# Mutating a minibinder against flavoredoxin

Target, flavoredoxin from Bacillota (possibly one domain): MALNYTENLEKGIELLQKRGAFLTVKDEDRLNTMTIGWGSVGFQWRIPVFAVLVRKSRYTHNLIENATEFTISIPFEEELKKSLVFCGTKSGRDFDKFQECDLKTEGGKEVSTPVIANCGLIYECKIIYKQDMDPSLLDEDLDKNCYPDKDYHTMYFGKIVACYMNK

Starting binder, 84 residues: PAFVNGENEEELQRVLARIARRVERELGGIGFDERQMRALERAAERYIQENADELEDLSEEEIIDVAVEYMLENPAQSIIAPFQ

A model of the two together, with the target as the first chain:
Amino acid sequence: MALNYTENLEKGIELLQKRGAFLTVKDEDRLNTMTIGWGSVGFQWRIPVFAVLVRKSRYTHNLIENATEFTISIPFEEELKKSLVFCGTKSGRDFDKFQECDLKTEGGKEVSTPVIANCGLIYECKIIYKQDMDPSLLDEDLDKNCYPDKDYHTMYFGKIVACYMNK
Amino acid sequence: PAFVNGENEEELQRVLARIARRVERELGGIGFDERQMRALERAAERYIQENADELEDLSEEEIIDVAVEYMLENPAQSIIAPFQ
């Protein structure tokens, strides 16, 4: 069956924008999750792509630089709303977020990086490109409004290798 | 209220602090530090400024209630984005 990477995308983007989603990453020794509220799903290089942004100062940045995969887990229900806030405002440097939020993980279908249980929409991704933001190429108002501390993101592009509803 | 239209800065700052504290309390006391609490206040201020026409005729308590509800229903851009 062909990958249906656009199934429920409208609802997925709405919830990403309003509540956030879990970006889960591992390296050889560590597993971490953080909440993202920015990202995009599209089609480029003849493949479906999920692009995410991680600020250089974040604990997750250290992990994802050594990772080959990530997963995106978008909760559809209210149950995980407080966990999204915790995972978006606290650092895995300081907390075991899985223990603090009683987050349950599940194995992925195509990647070894786990997904977050009880999330309605899942993307499993293999990292295929990254790009540090070049501030000289950024719109001046966006630079001022989104990067007042000059803590720019690195953009990571993941080939979507699985996308499914996880009811 | 005069603070909705920028006509009472002292009252506005007090209201923003109340909104931020209620949001933090509703989230089970996640424990936001001072920088994070200031970010919550700025998000509340953006909400009030962007919705001034709808808020103009509401009481202070009603404005606090709707702002808190908005931030809790839209945490990604109002609570989380300043830190991610």

The binder's loop at positions 27–32 lay against the target helix bearing Val85, Phe86 and Thr89, beside Lys90. Its C-terminal tail reached the same helix, along with target Gln17–Arg19, Thr35–Trp38, Arg55 and Arg58.

All structures and effects on binding here were computed, not measured. Each mutant was compared with its parent, the best design up to that point. Residues are the binder's unless identified as the target's.

## Mutant 1

This mutant had methionine in place of Ile30, glutamine in place of Glu73 and histidine in place of Ile79. Ile30 had rested on target Val85 and Phe86, Glu73 had paired with target Lys81, and Ile79 had grazed the helix.

Predicted affinity fell sharply. Met30 kept the packing and His79 met target Val85, but Gln73 reduced a salt bridge to a hydrogen bond. Hydrogen bonds lost at Gly31 and Gln77 may have contributed.

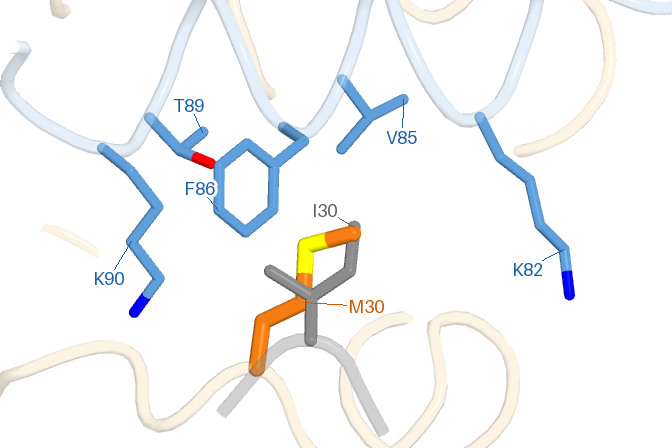
Methionine in place of Ile30 near target Val85, Phe86 and Lys90, with the old side chain gray, the new orange and target residues blue. Throughout, dashed lines are the polar contacts of just the one model drawn; the discussion ignores those that don't recur across predictions.

## Mutant 2

Two rings lying on target Thr89 were exchanged: methionine in place of Phe32 and leucine in place of Phe83.

The ranking hardly moved. Met32 only brushed that threonine, while Leu83 kept both the packing and a backbone hydrogen bond to target Arg58. Neither ring seemed essential.

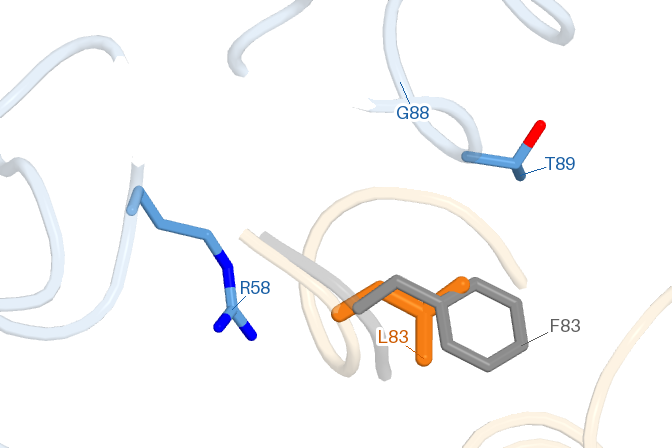
Leucine in place of Phe83 near target Arg58 and Thr89.

## Mutant 3

Alanine went in place of Gly31, arginine in place of Glu73 and valine in place of Phe83. The originals had bonded to target Lys90, Lys81 and Arg58, respectively.

The mutant ranked lower. Ala31 kept its bond, but Arg73 and Val83 did not, and Gln77 lost hydrogen bonds to target Gly37 and Trp38. A less securely held tail was a plausible cause.

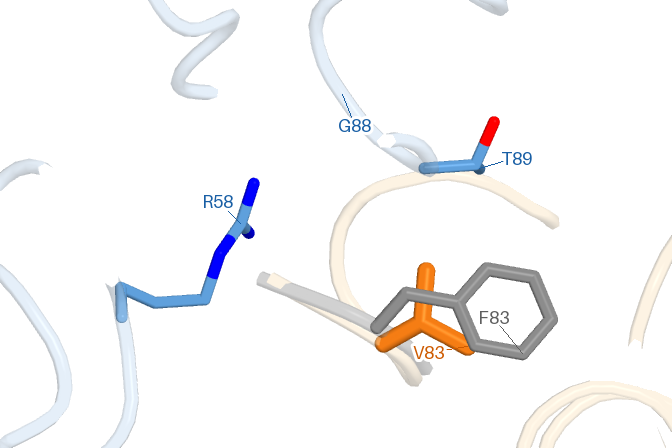
Valine in place of Phe83 near target Arg58 and Thr89.

## Mutant 4

The mutations were arginine in place of Phe32, which had touched target Thr89, and tyrosine in place of Glu73, the partner of target Lys81.

A predicted loss followed. Tyr73 leaned on target Glu78, and Arg32 skimmed target Lys90, which traded Gly31 for Asp33 as its partner. A positive charge beside that lysine may have unsettled the loop.

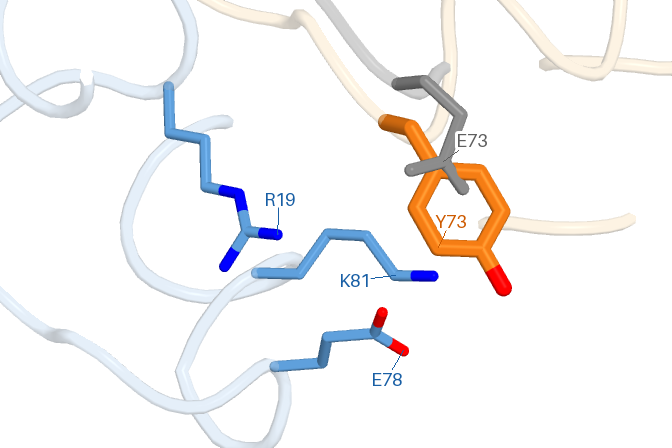
Tyrosine in place of Glu73 near target Glu78 and Lys81.

## Mutant 5

This design carried phenylalanine in place of Glu26, tyrosine in place of Phe32 and phenylalanine in place of Pro75. Glu26 had grazed target Lys82, Phe32 had touched target Thr89, and Pro75 had nestled among target Arg19, Lys81 and Val85.

By the model, it was less likely to bind. Phe75 added contacts with target Lys18 and Leu84, but Phe26 found no steady partner, Tyr32 made little contact, and Ile30 and Gly31 lost their hold. The loop's losses probably outweighed the tail's gains.

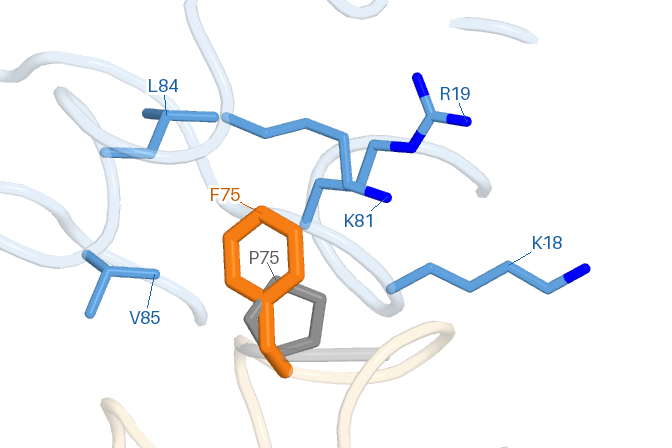
Phenylalanine in place of Pro75 near target Arg19, Leu84 and Val85.

## Mutant 6

Tryptophan went in place of Asn74, which had brushed target Lys18, and glutamine in place of Phe83, which had rested on target Thr89.

Predicted affinity held about level. Trp74 lay against target Gln17 and Lys18, while Gln83 kept only its backbone bond. The gain and loss in packing may have cancelled.

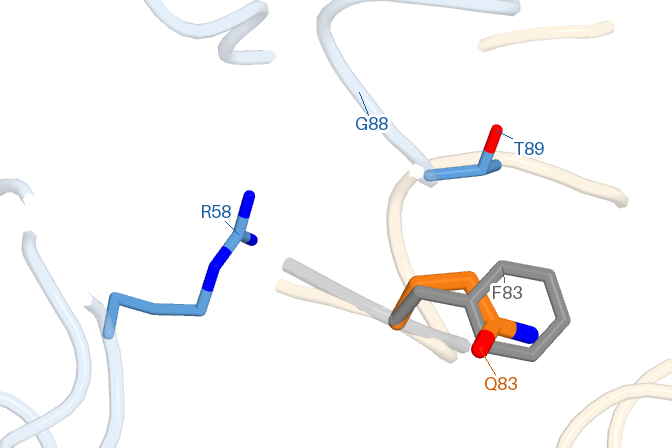
Glutamine in place of Phe83 near target Arg58 and Thr89.

## Mutant 7

Two residues touching target Lys81 changed, with alanine in place of Glu73 and tyrosine in place of Pro75.

The mutant ranked about even with its parent. Tyr75 reached target Leu84 and made a backbone bond to target Lys18, perhaps offsetting the lost salt bridge. Position 75 apparently had room for an aromatic ring.

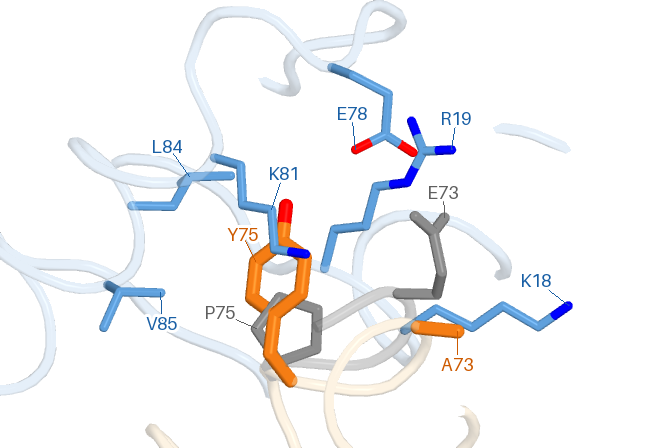
Tyrosine in place of Pro75 and alanine in place of Glu73 near target Lys18, Lys81 and Leu84.

## Mutant 8

Lysine went in place of Gly28 and alanine in place of Asn74. The old residues had only skimmed target Lys82 and Lys18, respectively.

Predicted affinity rose, and this mutant became the parent. Ala74 and Gln77 settled against target Lys18, Phe32 shifted to target Val85, and Gln36 bonded to target Lys90. Lys28 made little contact, so any contribution from it probably came through loop shape.

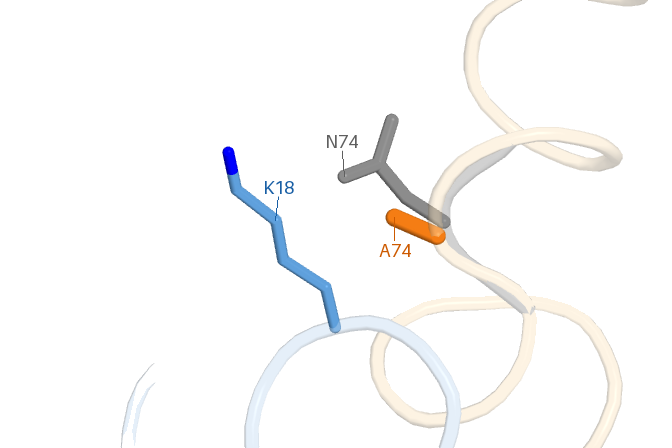
Alanine in place of Asn74 near target Lys18.

## Mutant 9

This mutant combined histidine in place of Leu27, arginine in place of Leu72, glycine in place of Ala76 and glutamine in place of Ile80. Leu27 and Ile80 had covered target Val85, while Leu72 and Ala76 had made backbone bonds to target Lys81 and Lys18.

It ranked lower. The binder sat differently, with Arg72 pairing with target Asp151 and Gly76 bonding to target Asn145. Making two hydrophobic anchors polar likely undermined the original placement.

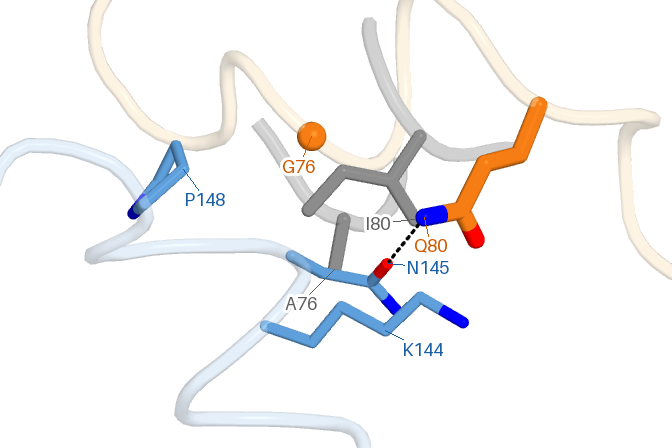
Glycine in place of Ala76 and glutamine in place of Ile80 near target Lys144 and Asn145, with the parent overlaid on the mutant's pose.

## Mutant 10

The design had asparagine in place of Gly31, whose backbone had bonded to target Lys90, and glycine in place of Ala76, which had touched target Lys18 and Arg19.

The result was a predicted loss. Both positions kept their backbone bonds, but packing on target Arg19 vanished, and Leu27 and Phe32 left target Val85. Reduced nonpolar contact was a possible reason.

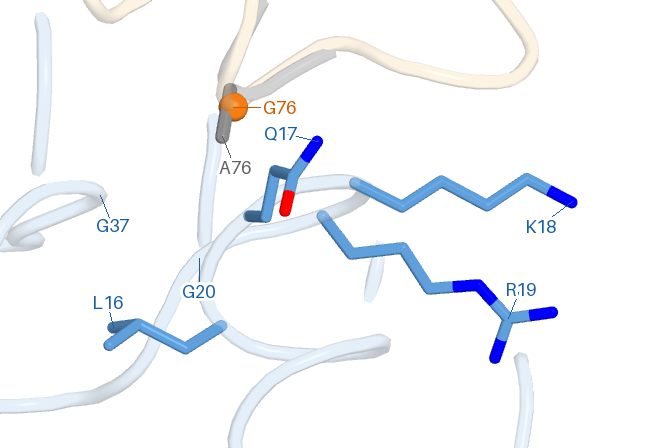
Glycine in place of Ala76 near target Lys18 and Arg19.

## Mutant 11

Proline went in place of Lys28, isoleucine in place of Ala76 and glutamate in place of Gln84. Lys28 had grazed target Lys82, Ala76 had rested on target Arg19, and Gln84 had engaged target Ile36, Gly37, Arg55 and His153.

The mutant ranked far lower. Pro28 gained a backbone bond and Ile76 extended to target Gly20 and Gly37, but Glu84 held only target Arg55. Crowding at 76 or the loosened terminus could have been responsible.

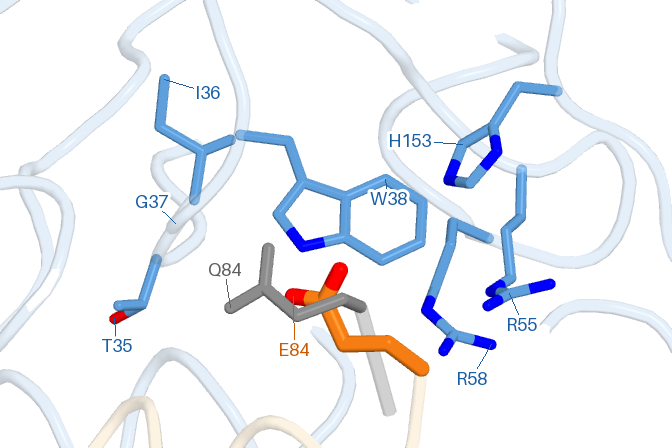
Glutamate in place of Gln84 near target Gly37, Arg55 and His153.

## Mutant 12

The mutations were tyrosine in place of Leu27, leucine in place of Gln36, glutamine in place of Pro75 and glutamate in place of Ala76. Leu27 and Pro75 had touched target Val85, Gln36 had bonded to target Thr89 and Lys90, and Ala76 had met target Arg19.

The predicted loss was large. Tyr27 kept its packing and Gln75 added hydrogen bonds, but Leu36 lost the bonds glutamine had made. Glu76 pressed against target Gly20 and Gly37, where burying a charge was probably costly.

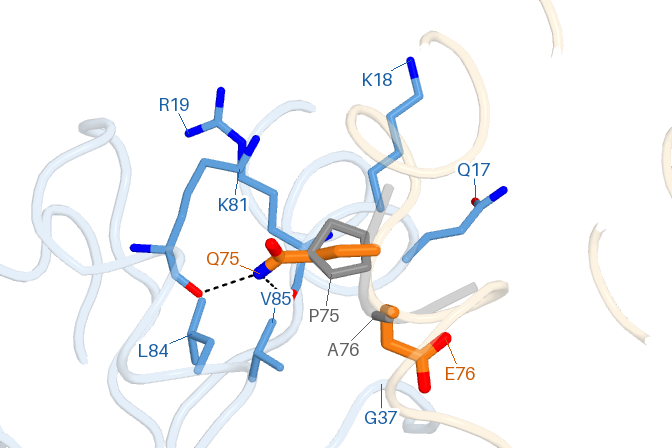
Glutamate in place of Ala76 and glutamine in place of Pro75 near target Lys18, Arg19 and Gly37.

## Mutant 13

Alanine went in place of Glu34, which had no lasting target contact, and glycine in place of Ala76, which had lain on target Arg19.

Predicted affinity fell. Gly76 exchanged that packing for a backbone hydrogen bond, and Ala34 stayed off the interface. The contacts offered no clear explanation.

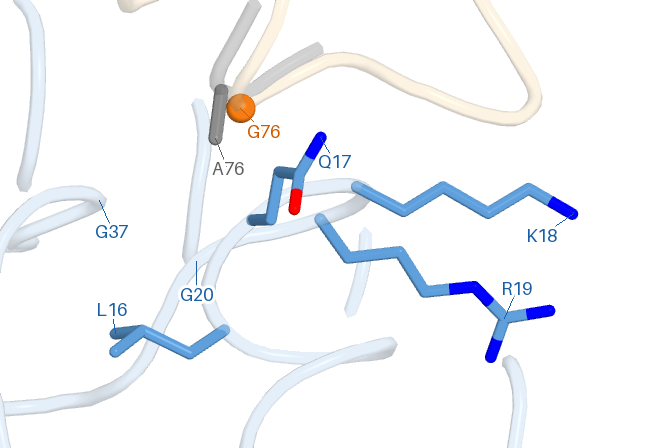
Glycine in place of Ala76 beside target Lys18 and Arg19.

## Mutant 14

This mutant had glutamate in place of Gln36, tyrosine in place of Arg46 and glycine in place of Ala76. Gln36 had bonded to target Thr89 and Lys90, Arg46 had lain off the interface, and Ala76 had touched target Arg19.

It ranked higher and became the parent. Glu36 formed a salt bridge with target Lys90, Gly76 and Gln77 bonded along the backbone of target Gln17–Arg19, and Tyr46 found no partner. Since Gly76 had previously accompanied losses, the salt bridge was the likeliest source of the gain, though it was not tested alone.

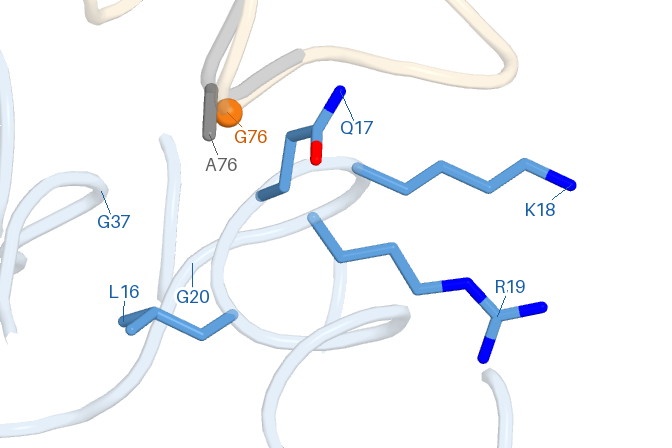
Glycine in place of Ala76 near target Gln17, Lys18 and Arg19.

## Mutant 15

Aspartate went in place of Asn8 and leucine in place of Met37, neither of which had steadily touched the target.

Predicted affinity was essentially unchanged. The new residues also stayed clear of the target, which probably explained their lack of effect.

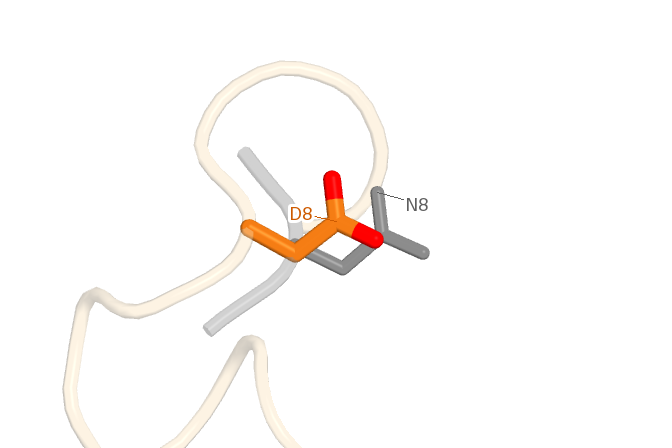
Aspartate in place of Asn8, with no target residue near enough to draw.

## Mutant 16

The design combined aspartate in place of Glu24, asparagine in place of Gly31, leucine in place of Met37 and glycine in place of Ala39. Only Gly31 had made steady contact, through its backbone to target Lys90.

The model made this mutant more likely to bind, and all four mutations were kept. Asn31 preserved the bond, while Leu27 and Ile79 closed onto target Val85. The benefit seemed indirect and could not be assigned to one mutation.

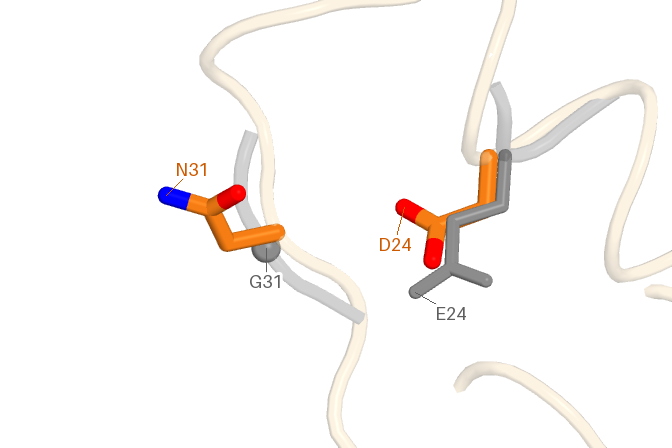
Asparagine in place of Gly31 and aspartate in place of Glu24, with no target residues drawn.

## The best design and what the target wants

Mutant 16, which also carried the mutations of mutants 8 and 14, was the best overall and ranked far above the start.

Final sequence: PAFVNGENEEELQRVLARIARRVDRELKGINFDERELRGLERAAEYYIQENADELEDLSEEEIIDVAVEYMLEAPGQSIIAPFQ

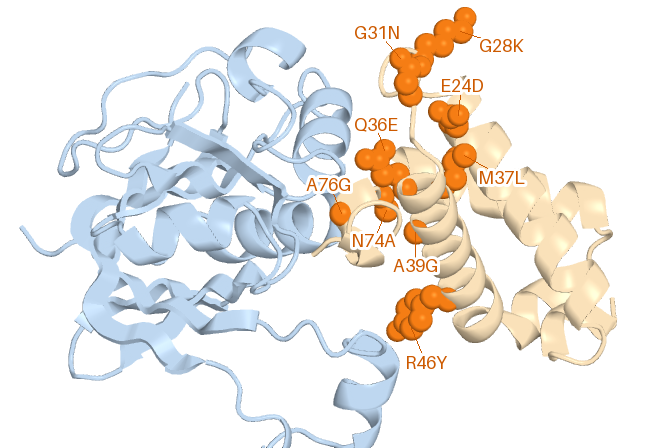
The final complex, with the target pale blue, the binder pale orange and side chains differing from the start as orange spheres.

The predictions favored hydrophobic cover around target Val85, Phe86 and Thr89, supplied by Leu27, Ile30, Phe32, Pro75, Ile79 and Ile80. They also favored meeting target Lys90 with an acidic side chain at 36 and backbone bonds from positions 30 and 31.

In the tail, the best-ranked designs had small residues at 74 and 76 beside target Lys18 and Arg19, and neutral, hydrogen-bonding glutamines at 77 and 84. Position 83 appeared to tolerate leucine or glutamine, both of which kept the backbone bond to target Arg58.

Although every mutation was tested alongside others, the predictions argued against bulk or charge at 76, an acid at 84, arginine at 32 or 73, and polar replacements for Leu27 and Ile80.